User: An arginine on one of the target's helices meets a pair of aspartates from my starting nanobody. The target is a LuxR family transcriptional regulator, or possibly one domain of it.

Target: MASITLSIADDHPIVLHSIKLVVERQPLLQLRHVCDSGRELLSALTREPTDLVLTDLTMPAQGGSYDGLALLRAVRAAAPRSRVIVLTAQSNVAMLTKAMQLGALALVGKSDPAKEIIRACMHVYAGATHHLSPAMRKNMEDDRSAHTRDCNLTQKELDVVRLTAMGLSLSEIAMQYRRSVSTVASQKSTAMRKLGVHSTADLIRYATENGLA

Starting nanobody: QVQLVESGGGLVQAGDSLRLSCAASGRTLLLNVMAWFRQAPGKEREFVAAIDLFVDDTYYADSVRGRFTISKDNAKNTVNLRMNSLKSEDTAIYYCAAVRFIDDDRLSDPSQYDYWGQGTQVTVSS

Predicted starting complex, target first:
Amino acid sequence: MASITLSIADDHPIVLHSIKLVVERQPLLQLRHVCDSGRELLSALTREPTDLVLTDLTMPAQGGSYDGLALLRAVRAAAPRSRVIVLTAQSNVAMLTKAMQLGALALVGKSDPAKEIIRACMHVYAGATHHLSPAMRKNMEDDRSAHTRDCNLTQKELDVVRLTAMGLSLSEIAMQYRRSVSTVASQKSTAMRKLGVHSTADLIRYATENGLA
Amino acid sequence: QVQLVESGGGLVQAGDSLRLSCAASGRTLLLNVMAWFRQAPGKEREFVAAIDLFVDDTYYADSVRGRFTISKDNAKNTVNLRMNSLKSEDTAIYYCAAVRFIDDDRLSDPSQYDYWGQGTQVTVSS
Repeated sequence: MASITLSIADDHPIVLHSIKLVVERQPLLQLRHVCDSGRELLSALTREPTDLVLTDLTMPAQGGSYDGLALLRAVRAAAPRSRVIVLTAQSNVAMLTKAMQLGALALVGKSDPAKEIIRACMHVYAGATHHLSPAMRKNMEDDRSAHTRDCNLTQKELDVVRLTAMGLSLSEIAMQYRRSVSTVASQKSTAMRKLGVHSTADLIRYATENGLA
Repeated sequence: QVQLVESGGGLVQAGDSLRLSCAASGRTLLLNVMAWFRQAPGKEREFVAAIDLFVDDTYYADSVRGRFTISKDNAKNTVNLRMNSLKSEDTAIYYCAAVRFIDDDRLSDPSQYDYWGQGTQVTVSS
């Protein structure tokens, strides 16, 4: 019988207990380490790495000074074959995006139904590399919409960004919208400044990564 | 590689019950979803029911909700469809399908499923 080994880490005993109850409902998952700190997690993984690691990002620094991103790096170093899932109450999309960039393969919100932990574990073990629970999907969707508004792009500037990312030249955009080429160039330049990008290649990358194209 | 074999089809009268089974073999570990689809002559394949094998959630088309029940038997590696209160419009070839990864909002899309059985005929006479 195949068994998928799991380590869990959270500094709240109620959360650890809830995870233990949920994991017991999936017979393929075998809970190996139950840790109440990042230090304990790293010690356990050094002795016996597991297939999956489910960890909170926001554990206190007492007695083992790990913030969430530093812990993620340390887990990747100590157990490079382990696949990491983040369980978090964090809604800051920049931090969540950074966690994915550092190697987290899934994000699960603490506000999601507890079964979403099982779904994430099984998907990641099956090969998923960018699993988002429903709360995390909504968070990312809401941020893309808010980021557009927070960047204060006008509709005309947004149109230029999208068409540039689709490969249209300034002349083609100008023709399509009946604007002068100089107007479109100004709109593109203003959009780039508002978005904090410094080249057309970076603009295209930004638009693609943030769902604007 | 996964092979799916349906059984349990047949001819029944309206109001009867019938139980379909889908036996999965091969590399069945980590199948995410198993589902039943059906196809009447001249119509597109339509979603009937699905079970998420990771968390045991079940899903049903509106036309069968309350009449059909999907369940799994881990010991036999099978998924069953119990069909109660059958109607003539339930007449179709019933297909078992499976997939290793699917988003939960795509369960009714047959193009998302990687493995299919050969089908079993269900005929409901009045």

What surrounds that arginine?

Model: It is the target's R119, in a helical stretch with K115, I118, M122, H123, Y125 and A126. The target's R137 and loop residues Q26, L28, G127 and A128 complete the site. Nanobody numbering is sequential along the chain. All structures and binding effects here are predictions, with nothing made or measured. Each step is compared with the reference, the best design so far.

User: Binder V55, in CDR2, rests against target I118 and R119. Would V55Y be a stronger or weaker candidate?

Model: Much weaker, the prediction suggests. No reliable pose emerges, perhaps because tyrosine is too bulky to fit against the helix here.

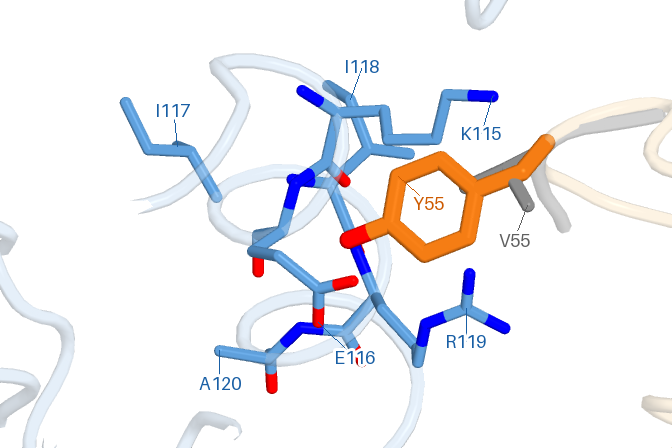
V55Y laid onto the earlier pose near target I118 and R119, with the old side chain gray, the new orange and target residues blue. Here and below, any dashes link polar atoms that lie close in one sampled model; a bond that most other predictions lack is treated as absent in the text.

User: Binder F54, in CDR2, touches target M122 and H123 and makes a backbone hydrogen bond with Q26. What happens with F54V?

Model: Predicted binding decreases, and the pose is uncertain. Valine probably cannot cover the surface that the ring does.

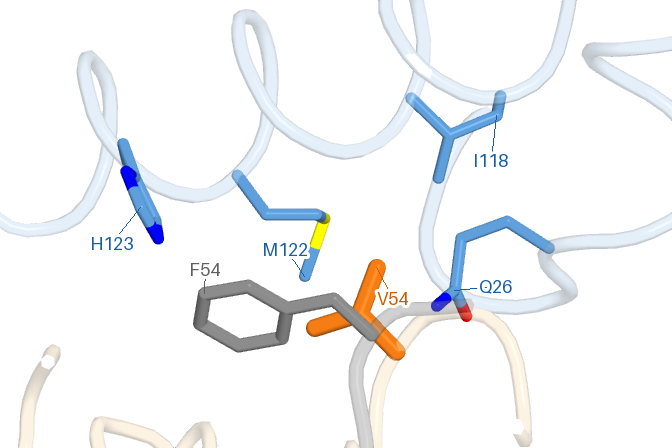
F54V laid onto the earlier pose near target Q26, M122 and H123.

User: Binder D52, in CDR2, forms a salt bridge with target R119. Is D52Y predicted to bind more strongly?

Model: Yes, and it becomes the reference. Y52 lies against R119, which may suit an aromatic face. Binder N32 trades its hydrogen bond to target H123 for packing and a hydrogen bond to M122's backbone, and binder F54 moves from H123 to L28. Binder D104 loses its salt bridge to target R137.

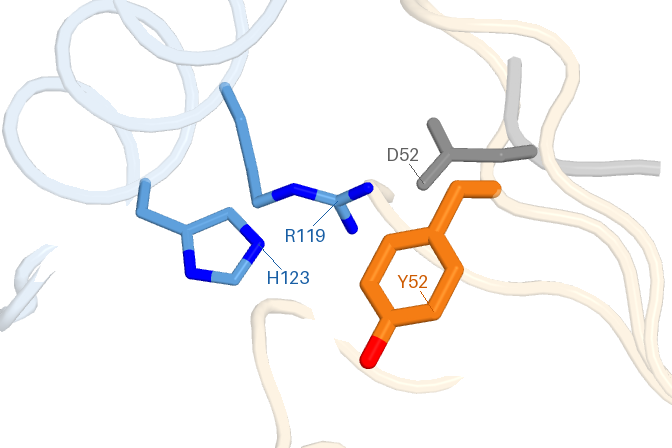
D52Y beside target R119 and H123.

User: In this reference, binder D103 of CDR3 pairs with target R137. What is your verdict on D103W?

Model: Unfavourable; computed binding goes down. Tryptophan reaches target H131, L132 and R137, but that packing apparently does not repay the lost charge pair.

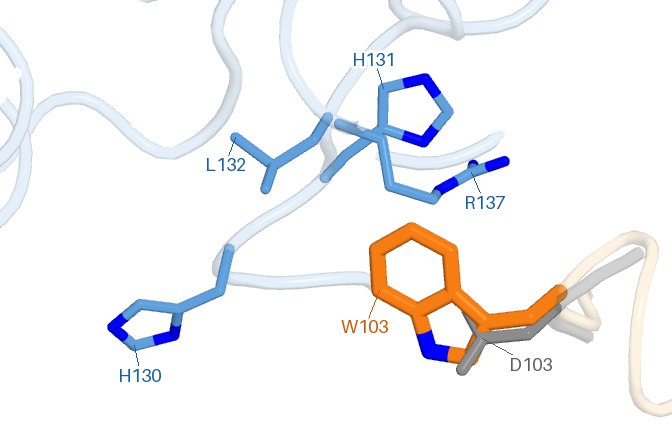
D103W among target H131, L132 and R137.

User: Binder L29, in CDR1, touches target L28, while Y52 meets target R119. Would L29I/Y52L bind better or worse?

Model: About the same in the prediction, so the reference stays. Both keep their partners, though binder D57 loses its salt bridge to R119. The two edits could be masking each other.

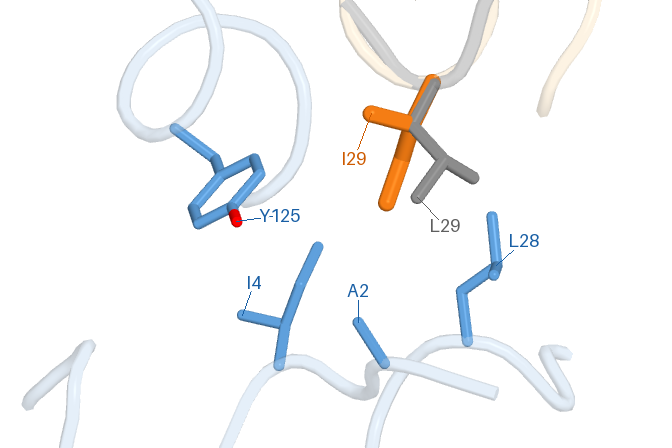
L29I near target L28 and Y125.

User: Binder Y52 leans on target R119, and binder F54 on target L28 and M122. Is Y52W/F54Y a stronger or weaker candidate?

Model: Stronger by prediction, and both edits carry forward. W52 spans R119 and H123, and Y54 keeps the same partners, while binder D103's salt bridge to target R137 drops out. The broader tryptophan ring may help, but neither edit can be credited alone.

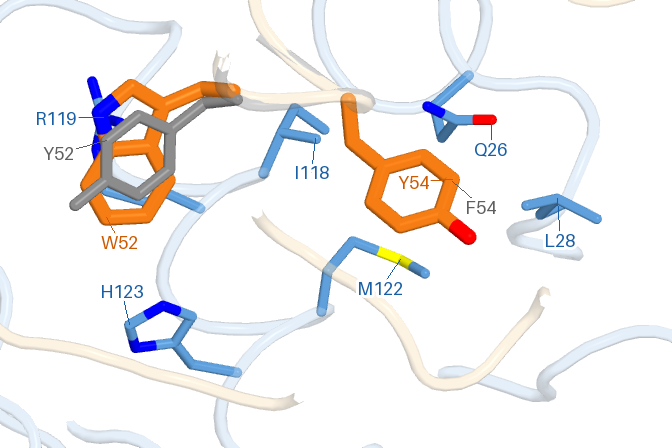
Y52W/F54Y with target L28, R119, M122 and H123.

User: Binder D57, in CDR2, forms salt bridges with target K115 and R119, but sits near the negative E116. What happens with D57A?

Model: Predicted binding falls sharply. Alanine only grazes K115 and R119, and a new bridge from binder D104 to R119 does not rescue it. The attractions probably outweigh any repulsion from E116.

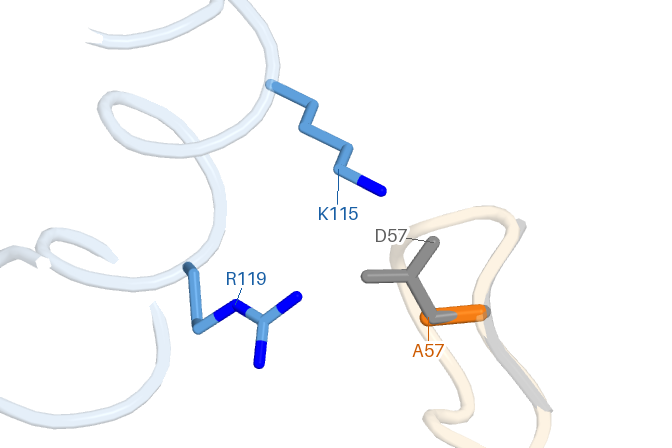
D57A near target K115 and R119, with the old binder laid onto the new pose.

User: Binder I102, in CDR3, just brushes target H123. Is I102L predicted to bind more strongly?

Model: No, it appears comparable and is not kept. Leucine is equally peripheral, which may be why. The pose shifts, adding a hydrogen bond from binder R100 to target A126's backbone and a salt bridge from binder D105 to target R137, without net gain.

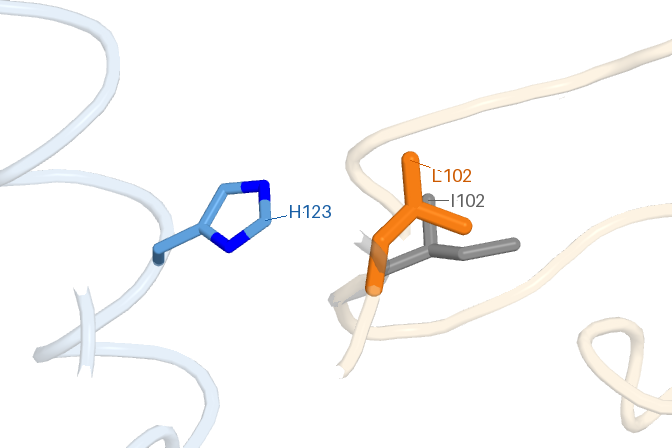
I102L beside target H123.

User: Binder N32, in CDR1, sits against target M122 and H123 and hydrogen-bonds to M122's backbone. Your verdict on N32M?

Model: Strongly unfavourable for predicted binding, with no dependable pose. Methionine is longer and lacks the amide that presumably anchors this spot.

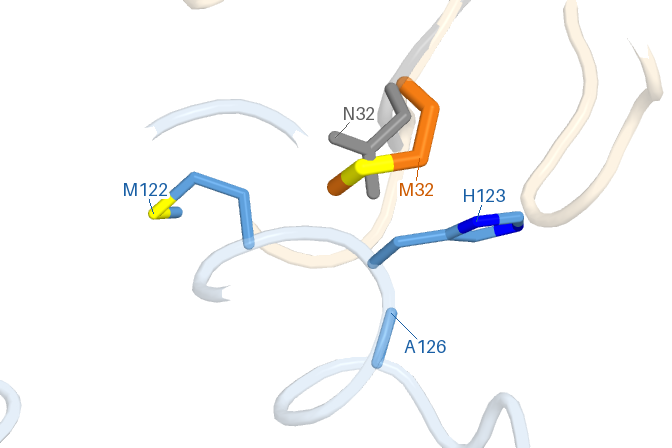
N32M near target M122, H123 and A126.

User: Would N32D, at that same contact with target M122 and H123, do better or worse?

Model: Far worse than the reference, as modelled. D32 pairs with target R119 in a shifted pose. Binder F101 gains contact with R119 and H131, and binder I102 a backbone hydrogen bond with R119. But binder L29, L30 and W52 lose target L28, Y125 and H123 respectively. Aspartate matches asparagine's size but probably cannot replace it as a hydrogen-bond donor.

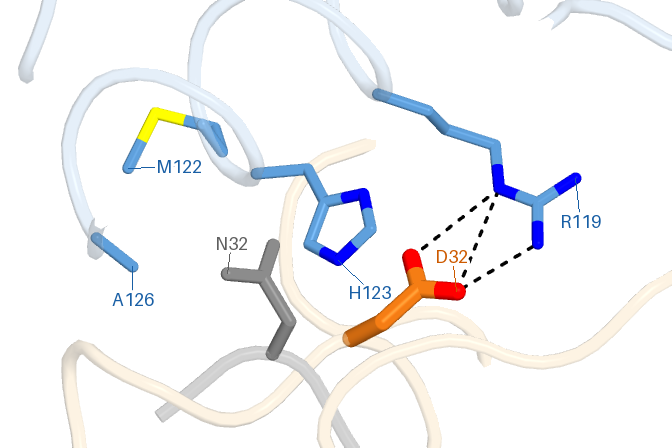
N32D with target R119, M122 and H123.

User: And N32S, replacing that amide at target M122 with a hydroxyl: stronger or weaker?

Model: Much weaker, the prediction says, and no pose is trustworthy. Serine can donate a hydrogen bond but may be too short, so both reach and chemistry seem to matter.

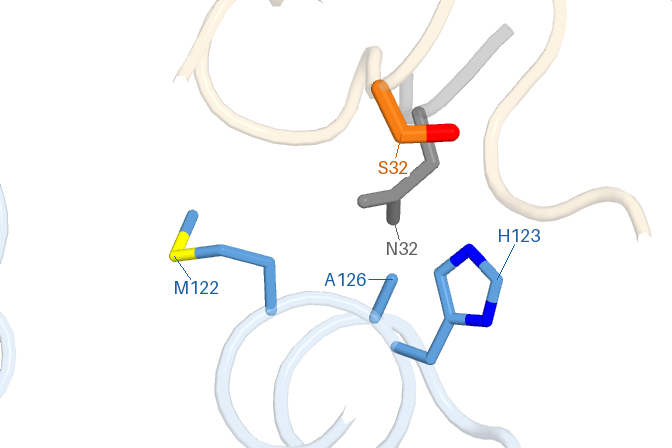
N32S near target M122, H123 and A126.

User: Binder L29 now touches target L28 and Y125. What happens with L29V?

Model: Predicted binding increases, making this the reference. Valine keeps both partners, so the contacts do not explain the gain.

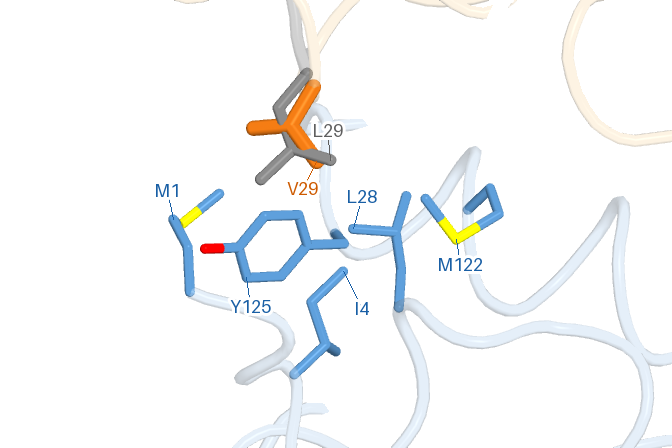
L29V beside target L28 and Y125.

User: Binder Y54 lies against target L28 and M122. Is Y54L predicted to bind more strongly?

Model: No, far more weakly. In a shifted pose, leucine touches target L28, I118 and M122 and makes a backbone hydrogen bond with Q26, while binder D104 pairs with R119. Hydrophobicity alone seems insufficient without a flat ring.

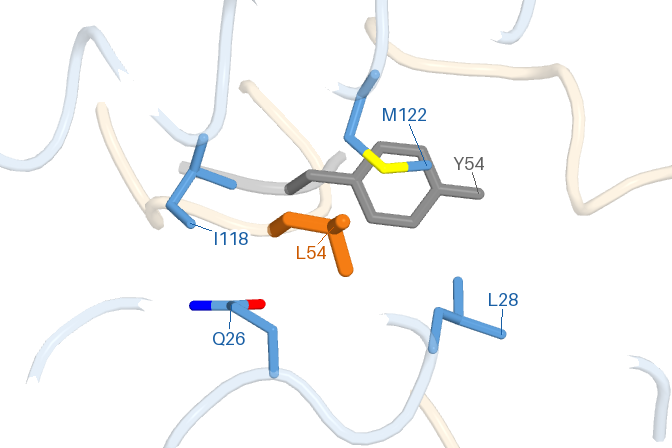
Y54L among target Q26, L28, I118 and M122.

User: Your verdict on Y54N, at that same patch of target L28 and M122?

Model: Very unfavourable; computed binding drops steeply. Asparagine keeps M122 but loses L28. The Q26 hydrogen bond and binder D104's bridge to target R119 appear again, to no avail. Like valine and leucine here, it points to a need for an aromatic ring.

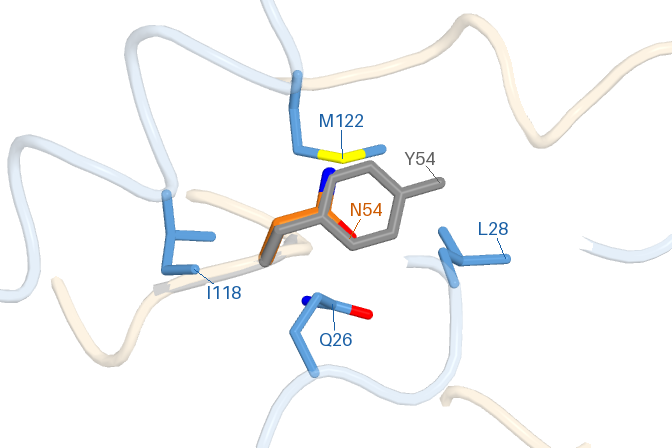
Y54N near target Q26, L28 and M122, with the old binder laid onto the new pose.

User: Binder R100, in CDR3, only skims target H123 and A126. Would R100F bind better or worse?

Model: Far worse, by prediction. Phenylalanine skims the same residues, but the pose moves: binder W52 loses H123, and binder D104 pairs with target R119. The direct contacts explain little; R100 may support the loop's shape.

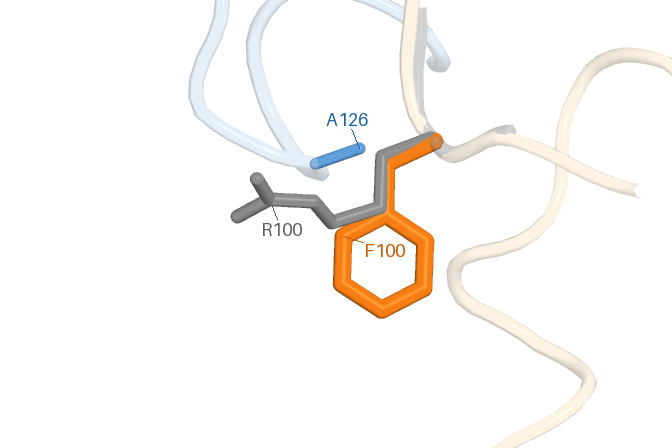
R100F near target A126.

User: Binder L30, in CDR1, rests on target Y125, and N32 on target M122 and H123. Is L30R/N32D stronger or weaker?

Model: Predicted to be much weaker, with no convincing pose. N32D alone already fares badly on an earlier reference, so L30R's own effect is unclear.

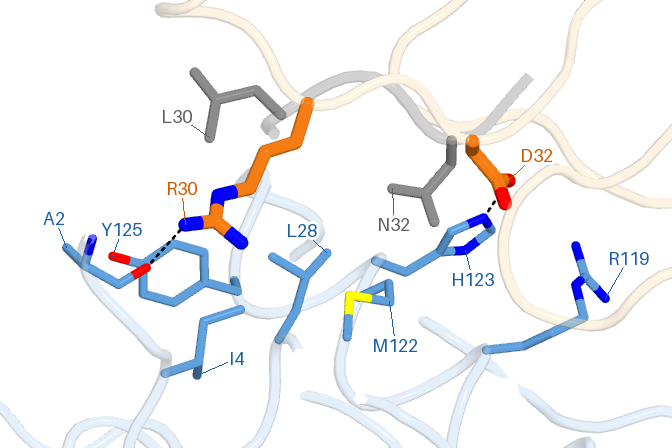
L30R/N32D near target M122, H123 and Y125.

User: Binder D57 still pairs with target K115 and R119. What happens with D57E?

Model: Predicted binding stays put, and so does the reference. Glutamate keeps both salt bridges, though it lies near target E116. Given the alanine result, charge seems to matter more than length.

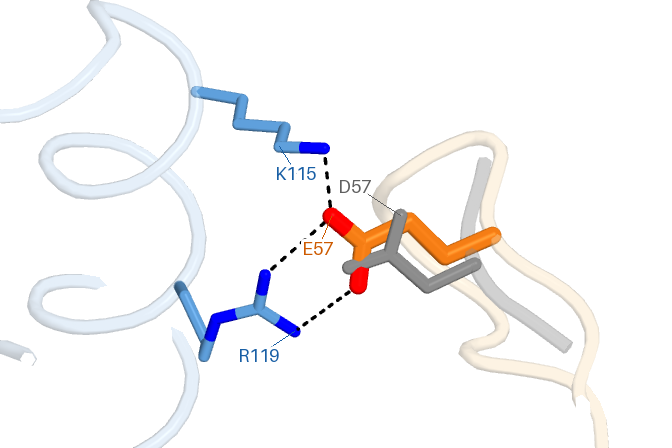
D57E with target K115 and R119.

User: In CDR3, binder F101 covers target H123, A126, G127 and A128, while I102 grazes H123. Is F101P/I102N predicted to bind more strongly?

Model: No, far more weakly, and without a credible pose. Losing the ring or bending the loop with proline could be responsible, but the edits are not separated.

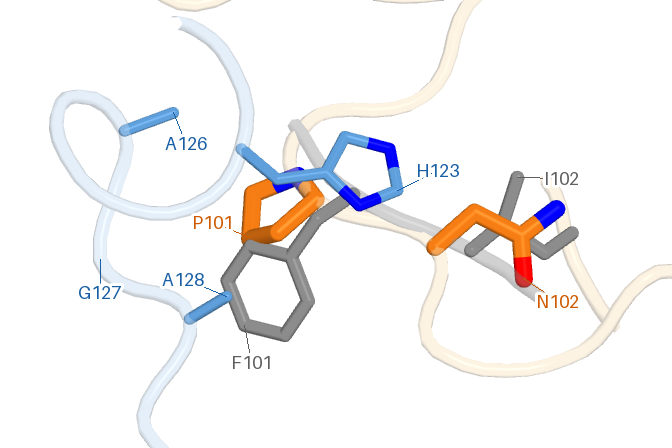
F101P/I102N near target H123, A126, G127 and A128.

User: Which design is best overall, and what does this target want?

Model: The best carries L29V/D52W/F54Y. It is predicted to bind far better than the start, with a confidently modelled interface.

Final nanobody: QVQLVESGGGLVQAGDSLRLSCAASGRTVLLNVMAWFRQAPGKEREFVAAIWLYVDDTYYADSVRGRFTISKDNAKNTVNLRMNSLKSEDTAIYYCAAVRFIDDDRLSDPSQYDYWGQGTQVTVSS

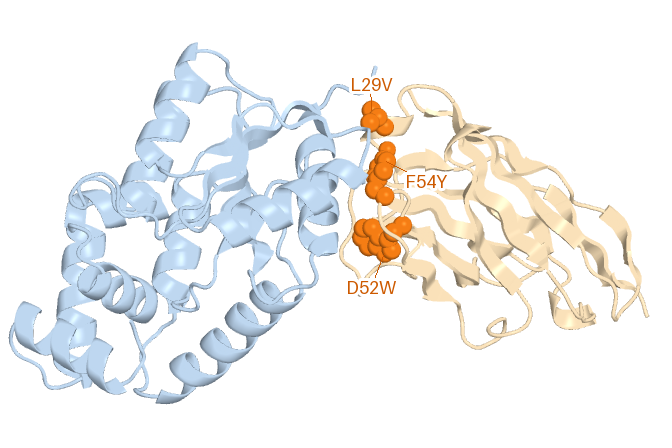
The final complex, with the target pale blue, the binder pale orange and side chains changed from the start as orange spheres.

The predictions favour aromatic and hydrophobic packing supported by well-placed polar groups. On the binder, that means a large ring at 52 over target R119 and H123, an aromatic at 54 over L28 and M122, and compact valines at 29 and 55. Position 32 favours asparagine, bonded to target M122's backbone. Position 57 favours either acid, facing target K115 and R119, and aspartate beats tryptophan at 103, facing R137. Binder L30 on target Y125 and F101 on H123 and A126 to A128 complete the interface, though neither is edited alone.

The predictions argue against tyrosine at 55, losing the ring at 54 or the charge at 57, replacing N32, and phenylalanine at 100. Extra contacts are no guarantee, since several variants gain a salt bridge and still have much weaker predicted binding.